A minibinder for a DUF2267 domain-containing protein, mutation by mutation

The starting design is a helical minibinder of 73 residues that lays its first and third helices against the target, a DUF2267 domain-containing protein from Hyphomicrobiales. Every structure and binding outcome here comes from computation rather than experiment.

Target sequence: MAQLRMFAEEAPPPPAATVDPERVRRKLAAFLAEVRESGAQGLSLERRRLIETVVPQMTRWLPKDEAERTRKAFSEALAA

Starting design: SPEFEDARATFLYLAEQLKDHPEYNDLVRRARRQLAKVGEDPDDPALTHRLNVLLYQLREKVIDVADAEAANQ

Helix 3 supplies most of the interface. Its His49, Asn52 and Tyr56 gather around target Trp61, its Arg59 lies against target Val54 and Gln57, and its Ile63 meets target Phe31. Its acidic Glu60, Asp64 and Asp67 form salt bridges with a basic patch made of target Arg23, Lys27 and Arg47. From helix 1, Asp6 and Thr10 reach target Gln57, while Tyr13 rests on target Leu50 and Thr53. Each round mutates the best design so far.

Round 1 tries V53K+E60A, which is predicted to underperform the starting design by a wide margin. Binder Val53 originally touches target Ala17, and binder Glu60 pairs with target Arg23 and Lys27. The mutant cannot be placed reliably on the target. Removing the salt bridges could be responsible, as could putting a charge in place of a small nonpolar group.

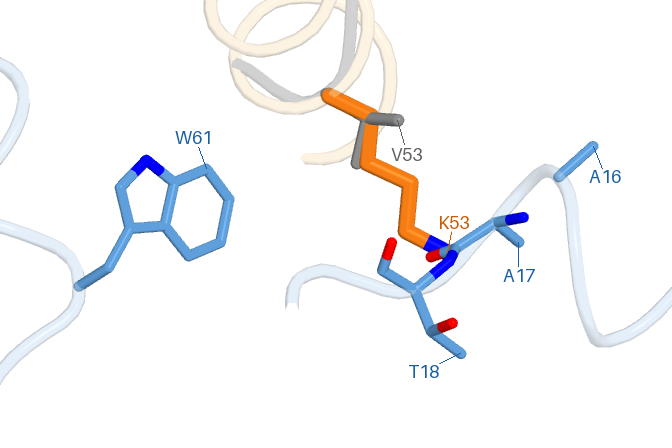
V53K is overlaid on the earlier pose near target Ala17, Thr18 and Trp61, with the old side chain gray, the new one orange and target residues blue. Here and below, any dashes link polar atoms that lie close in one sampled model; the description keeps to bonds found in a majority of the models.

Round 2 makes E60R, and the computed consequence for complex formation is a large loss. No dependable binding arrangement emerges. The mutation replaces the acidic partner of target Arg23 and Lys27 with another positive charge, so attraction probably gives way to repulsion.

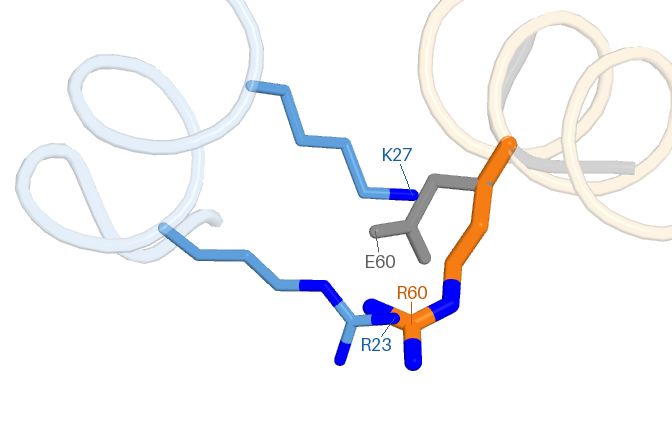
E60R is overlaid on the earlier pose beside target Arg23 and Lys27.

In round 3, the Y13N variant's modelled hold on the target is far looser than the starting design's. Binder Tyr13 covers target Leu50 and Thr53 and hydrogen-bonds to the Leu50 backbone. With asparagine, the binder's placement becomes uncertain. A short, polar amide is probably a poor cover for this partly nonpolar surface.

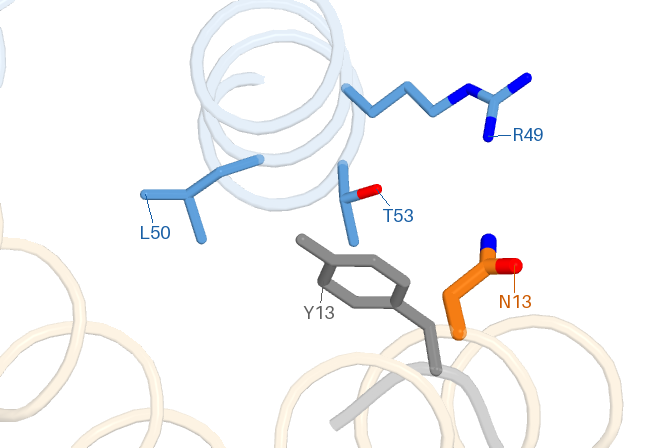
Y13N is shown with target Arg49, Leu50 and Thr53.

Round 4 gives the Y13R mutant, which is expected to bind far less avidly than the starting design. It too lacks a well-defined position on the target. Arginine has the length that asparagine lacks, but it brings a positive charge near target Arg49. Both results suggest that this site prefers a more hydrophobic side chain.

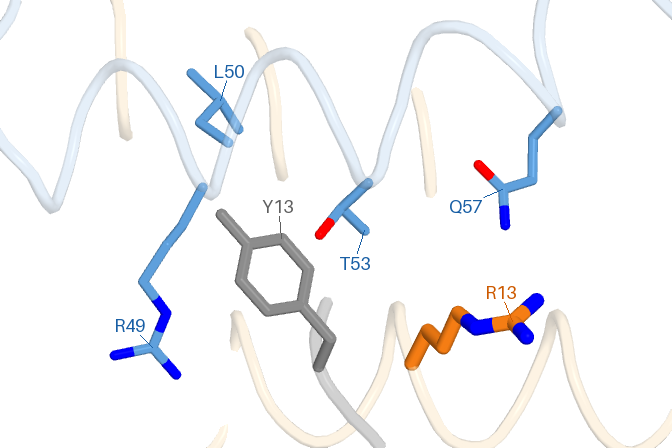
Y13R is shown with target Arg49, Leu50, Thr53 and Gln57.

Round 5 tests A7V+N52H, and the computed verdict is a gain. Binder His52 keeps the asparagine's contact with target Trp61 and adds both packing and a hydrogen bond to target Arg60. Binder residue 7 makes no consistent contact before or after. Elsewhere, binder Arg59 picks up target Met58, while hydrogen bonds from binder Asp6 to target Gln57 and from binder Gln57 to the target Ala16 backbone disappear. The histidine ring offers a visible explanation, but neither mutation is tested alone. Both are carried forward.

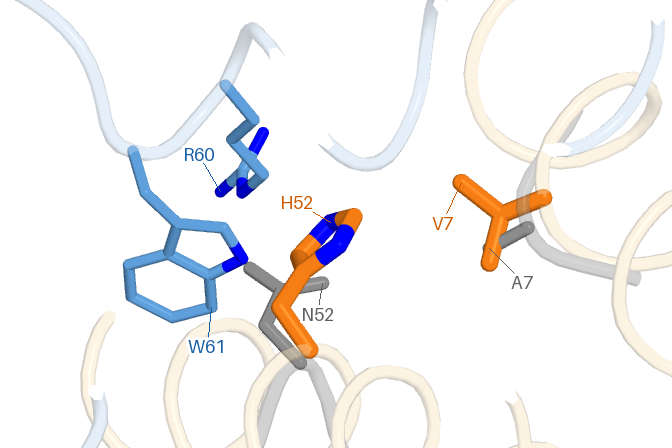
N52H and A7V are shown with target Arg60 and Trp61.

Round 6 tries Y56F+A66R, predicted to fall far short of the best design so far. Binder Phe56 still touches target Val19 and Trp61. Binder Ala66 only grazes target Arg47 and Leu50, whereas arginine settles against Leu50. The salt bridge from binder Glu60 to target Lys27 is lost. The missing tyrosine hydroxyl or the new positive charge near target Arg47 may be costly, but their effects cannot be separated.

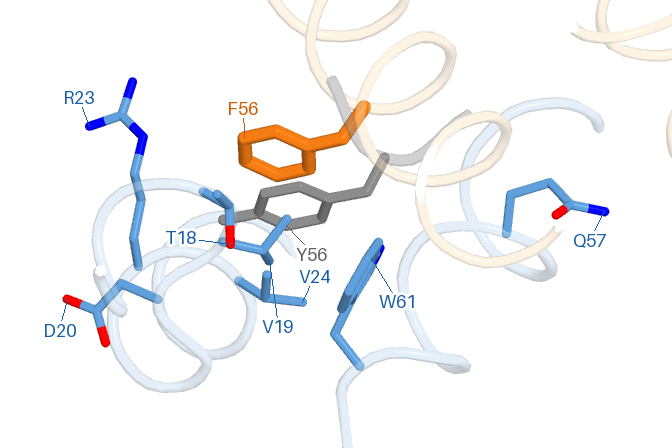
Y56F is shown with nearby target residues, including Val19, Asp20, Arg23 and Trp61.

Round 7 makes I63V, with a large predicted gain in complex formation. Valine, one carbon smaller, keeps the contact with target Phe31 and also meets target Lys27. That lysine switches its salt bridge from binder Glu60 to binder Asp67, and Glu60 now leans on target Arg23. The smaller branched side chain may let the helices seat more comfortably. I63V is kept.

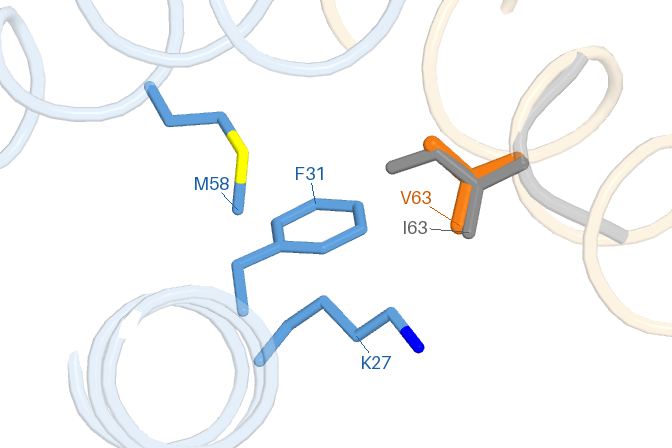
I63V is shown with target Lys27, Phe31 and Met58.

In round 8, the R59K variant's computed hold is far looser than that of the best design so far. Binder Arg59 lies across target Val54, Gln57 and Met58 and hydrogen-bonds to that glutamine, while the lysine variant yields no trustworthy complex. Positive charge alone is evidently insufficient. Lysine's more concentrated charge may be harder to accommodate beside nonpolar residues.

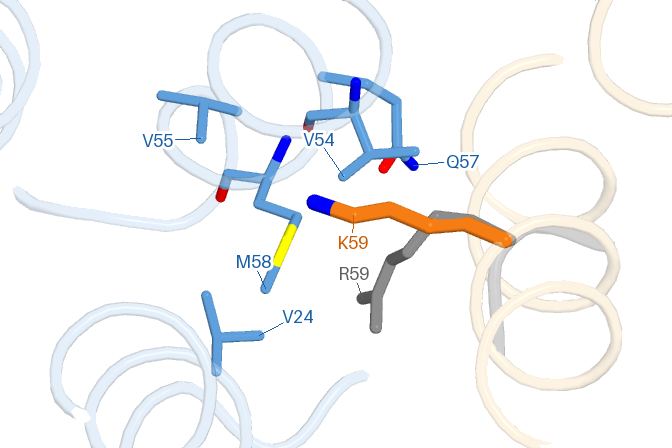
R59K is overlaid on the earlier pose near target Val54, Gln57 and Met58.

Round 9 gives the V63F mutant, expected to bind far less avidly than the best design so far. Valine fits against target Lys27 and Phe31, but with phenylalanine the binder finds no convincing placement. Since valine also does better than isoleucine, the likely reason is a lack of room for the ring.

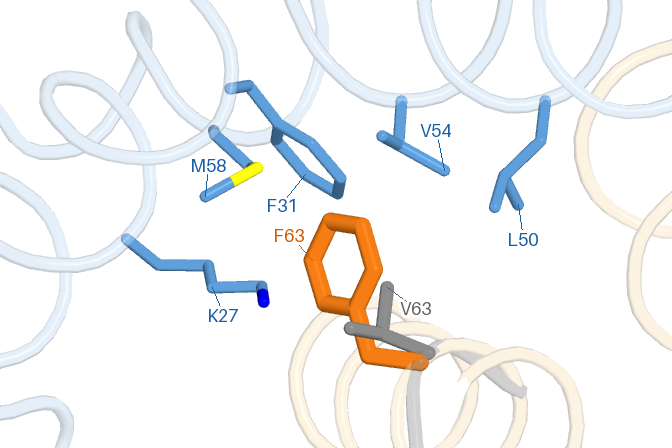
V63F is overlaid on the earlier pose among target Lys27, Phe31, Leu50, Val54 and Met58.

Round 10 tests R59I, and the predicted verdict is a gain. Isoleucine retains the packing against target Val54 and Met58 and lets go of target Gln57, which binder Leu55 now touches. Binder Tyr56 trades target Trp61 for Met58, and binder Val53 reaches that tryptophan. Target Lys27 loses its contacts with binder Val63 and Asp67. Covering a hydrophobic patch with an uncharged side chain seems to be worth more than the polar interactions given up. R59I joins the retained mutations.

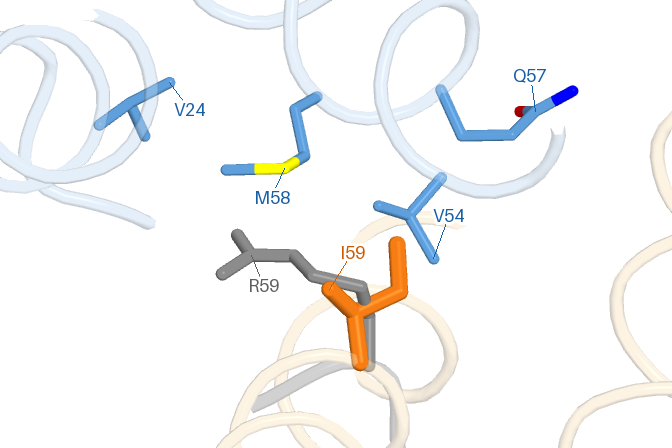
R59I is shown with target Val24, Val54, Gln57 and Met58.

Round 11 tries L55Y, which is predicted to underperform the best design so far. Although larger than leucine, tyrosine only brushes target Gln57, which binder Ile59 now contacts. Binder Tyr56 moves from target Met58 back to Trp61, and binder Glu60 loses its packing against target Arg23 and Lys27. The ring may disturb how helix 3 sits while adding little itself.

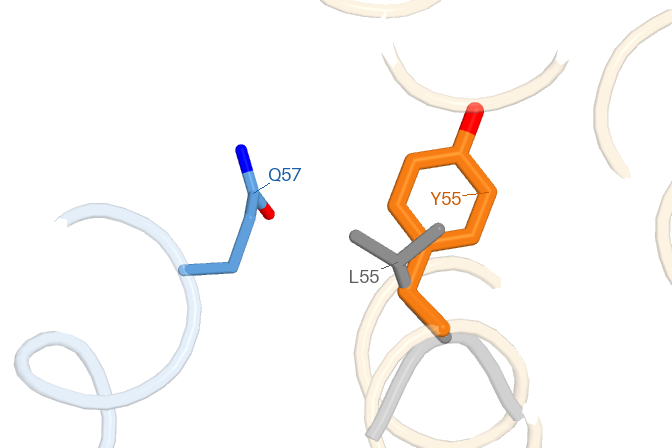
L55Y is shown beside target Gln57.

Round 12 makes V53L+A66D, and the modelled consequence for binding is a loss. Binder Leu53 keeps the valine's contact with target Trp61 but drops target Thr18. Binder Asp66 gains a salt bridge to target Arg47 and rests on Leu50. Meanwhile, binder Tyr56 exchanges target Met58 for Trp61, and binder Leu55 and Glu60 lose their packing against target Gln57 and Arg23, respectively. Whichever mutation causes these shifts, the new salt bridge apparently does not compensate.

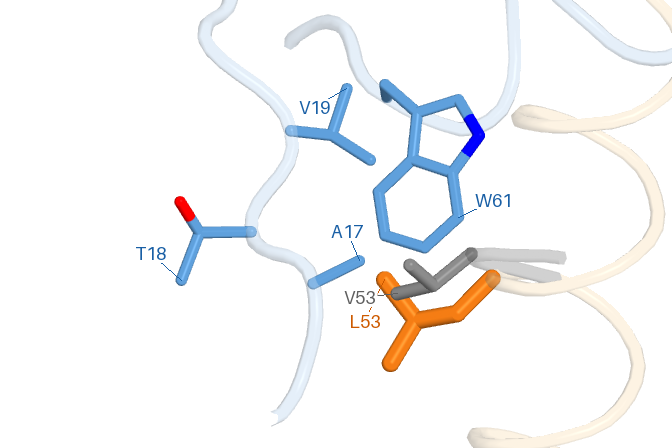
V53L is shown with target Ala17, Thr18, Val19 and Trp61.

In round 13, the H52R variant's predicted hold is about as firm as that of the best design so far. Histidine lies against target Arg60 and Trp61. Arginine keeps the tryptophan contact but brings a like charge close to Arg60, and binder Glu60 loses its packing against target Arg23. The preserved tryptophan contact may matter more than these drawbacks. The binder keeps His52.

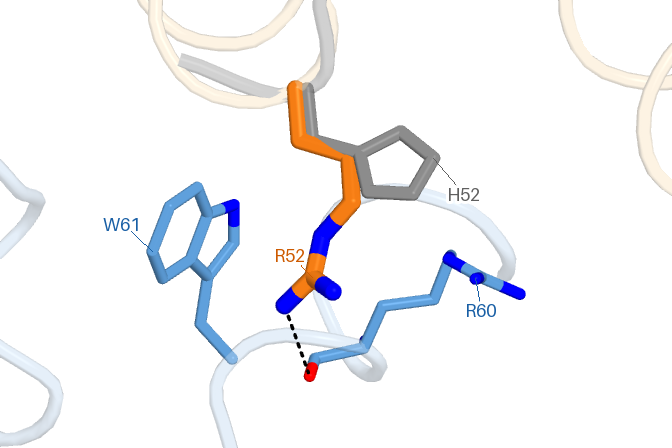
H52R is shown with target Arg60 and Trp61.

Round 14 gives the L55T+A66Q mutant, expected to bind much as the best design so far does. Binder Thr55 touches target Gln57 as leucine does. Binder Gln66 reaches farther than alanine, hydrogen-bonding to target Arg47 and lying against Leu50. The new bond may do little more than replace bonds to water. Neither mutation is adopted.

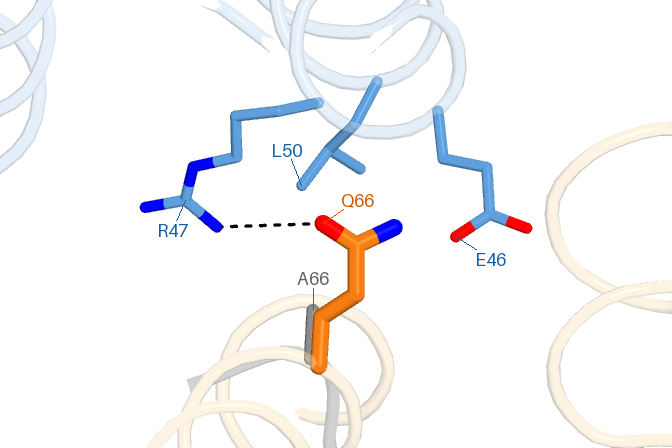
A66Q is shown with target Glu46, Arg47 and Leu50.

Round 15 tests A66E, and the computed verdict is neutral. Glutamate makes fuller contact with target Leu50 than alanine does, but forms no salt bridge with nearby target Arg47. Extra contact at this end of the interface seems to add little, so the binder keeps Ala66.

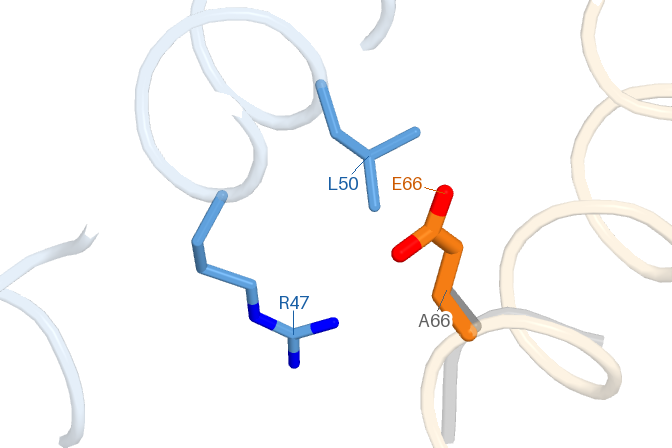
A66E is shown with target Arg47 and Leu50.

Round 16 tries L55A, predicted to roughly match the best design so far. Alanine gives up the leucine's contact with target Gln57, while binder Val7 now touches that residue. Either the leucine contributes little or the valine makes up for it. Leu55 stays in the binder.

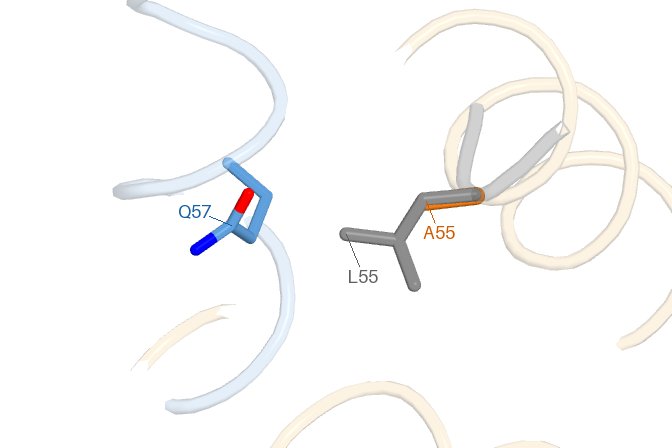
L55A is shown beside target Gln57.

Round 17 makes Y13I, with essentially no predicted difference in complex formation. Tyrosine contacts target Arg49, Leu50 and Thr53 and hydrogen-bonds to the Leu50 backbone, whereas isoleucine touches only Thr53. Set beside the asparagine and arginine results, this suggests that hydrophobic character matters more than the hydrogen bond, although those variants come from an earlier design. The binder retains Tyr13.

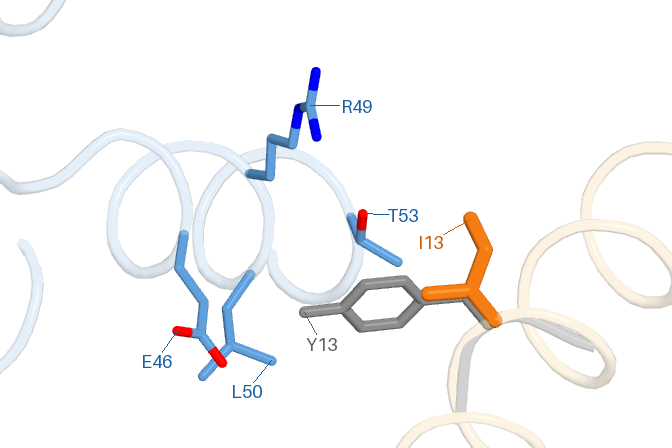
Y13I is shown with target Glu46, Arg49, Leu50 and Thr53.

In round 18, the I59Y variant's modelled hold is far looser than that of the best design so far. Tyrosine keeps the contacts with target Val54 and Met58, adds target Gln57 and hydrogen-bonds to target Trp61. However, binder Tyr56 loses target Met58, and binder Glu60 loses target Lys27. The bulky ring probably makes its own contacts at the expense of its neighbors' fit.

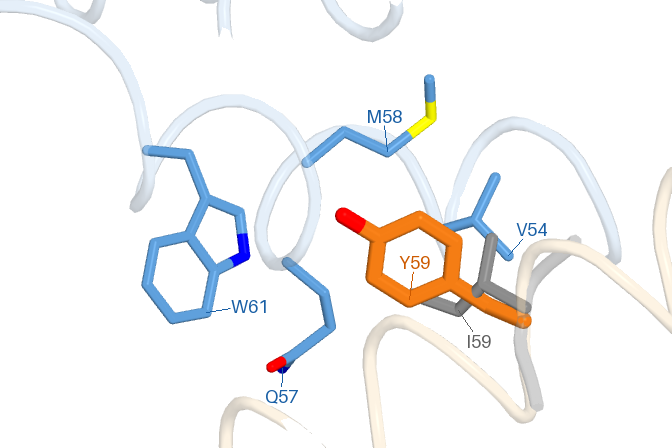
I59Y is shown with target Val54, Gln57, Met58 and Trp61.

The best design overall is the one from round 10, carrying A7V+N52H+R59I+I63V. It is predicted to bind far better than the starting design, and its interface is modelled with confidence.

Final design: SPEFEDVRATFLYLAEQLKDHPEYNDLVRRARRQLAKVGEDPDDPALTHRLHVLLYQLIEKVVDVADAEAANQ

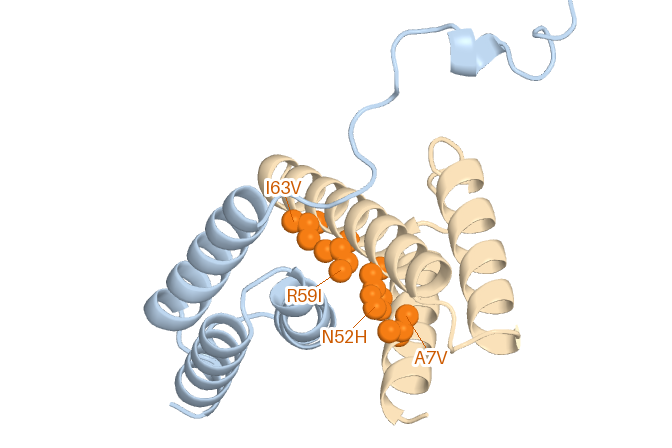
The final complex is shown with the target pale blue, the binder pale orange and the side chains that differ from the start as orange spheres.

The predictions favor a binder with compact, branched hydrophobic side chains at the center of helix 3: Ile59 against target Val54 and Met58, and Val63 against target Phe31. The aromatic rings tried at these positions are strongly disfavored, as is lysine at 59. Alongside this core, binder His49, His52 and Val53 surround target Trp61, with arginine also tolerated at 52, and binder Tyr56 covers target Val19, Val24 and Met58. Keeping binder Val53 and Tyr56 is the cautious choice, since their replacements fare poorly but are tested only in pairs.

Around the core, the predictions favor a largely hydrophobic residue, tyrosine or isoleucine, at binder position 13 near target Thr53, rather than asparagine or arginine. They also favor acid facing the target's basic patch, where binder Glu60 pairs with target Arg23 and binder Asp67 with target Arg47, and they strongly penalize reversing the charge at 60. Binder position 55 accepts smaller residues but disfavors tyrosine, and position 66 accepts glutamine or glutamate without benefit. On this target, an added hydrogen bond or salt bridge appears to count for less than a well-fitted hydrophobic center.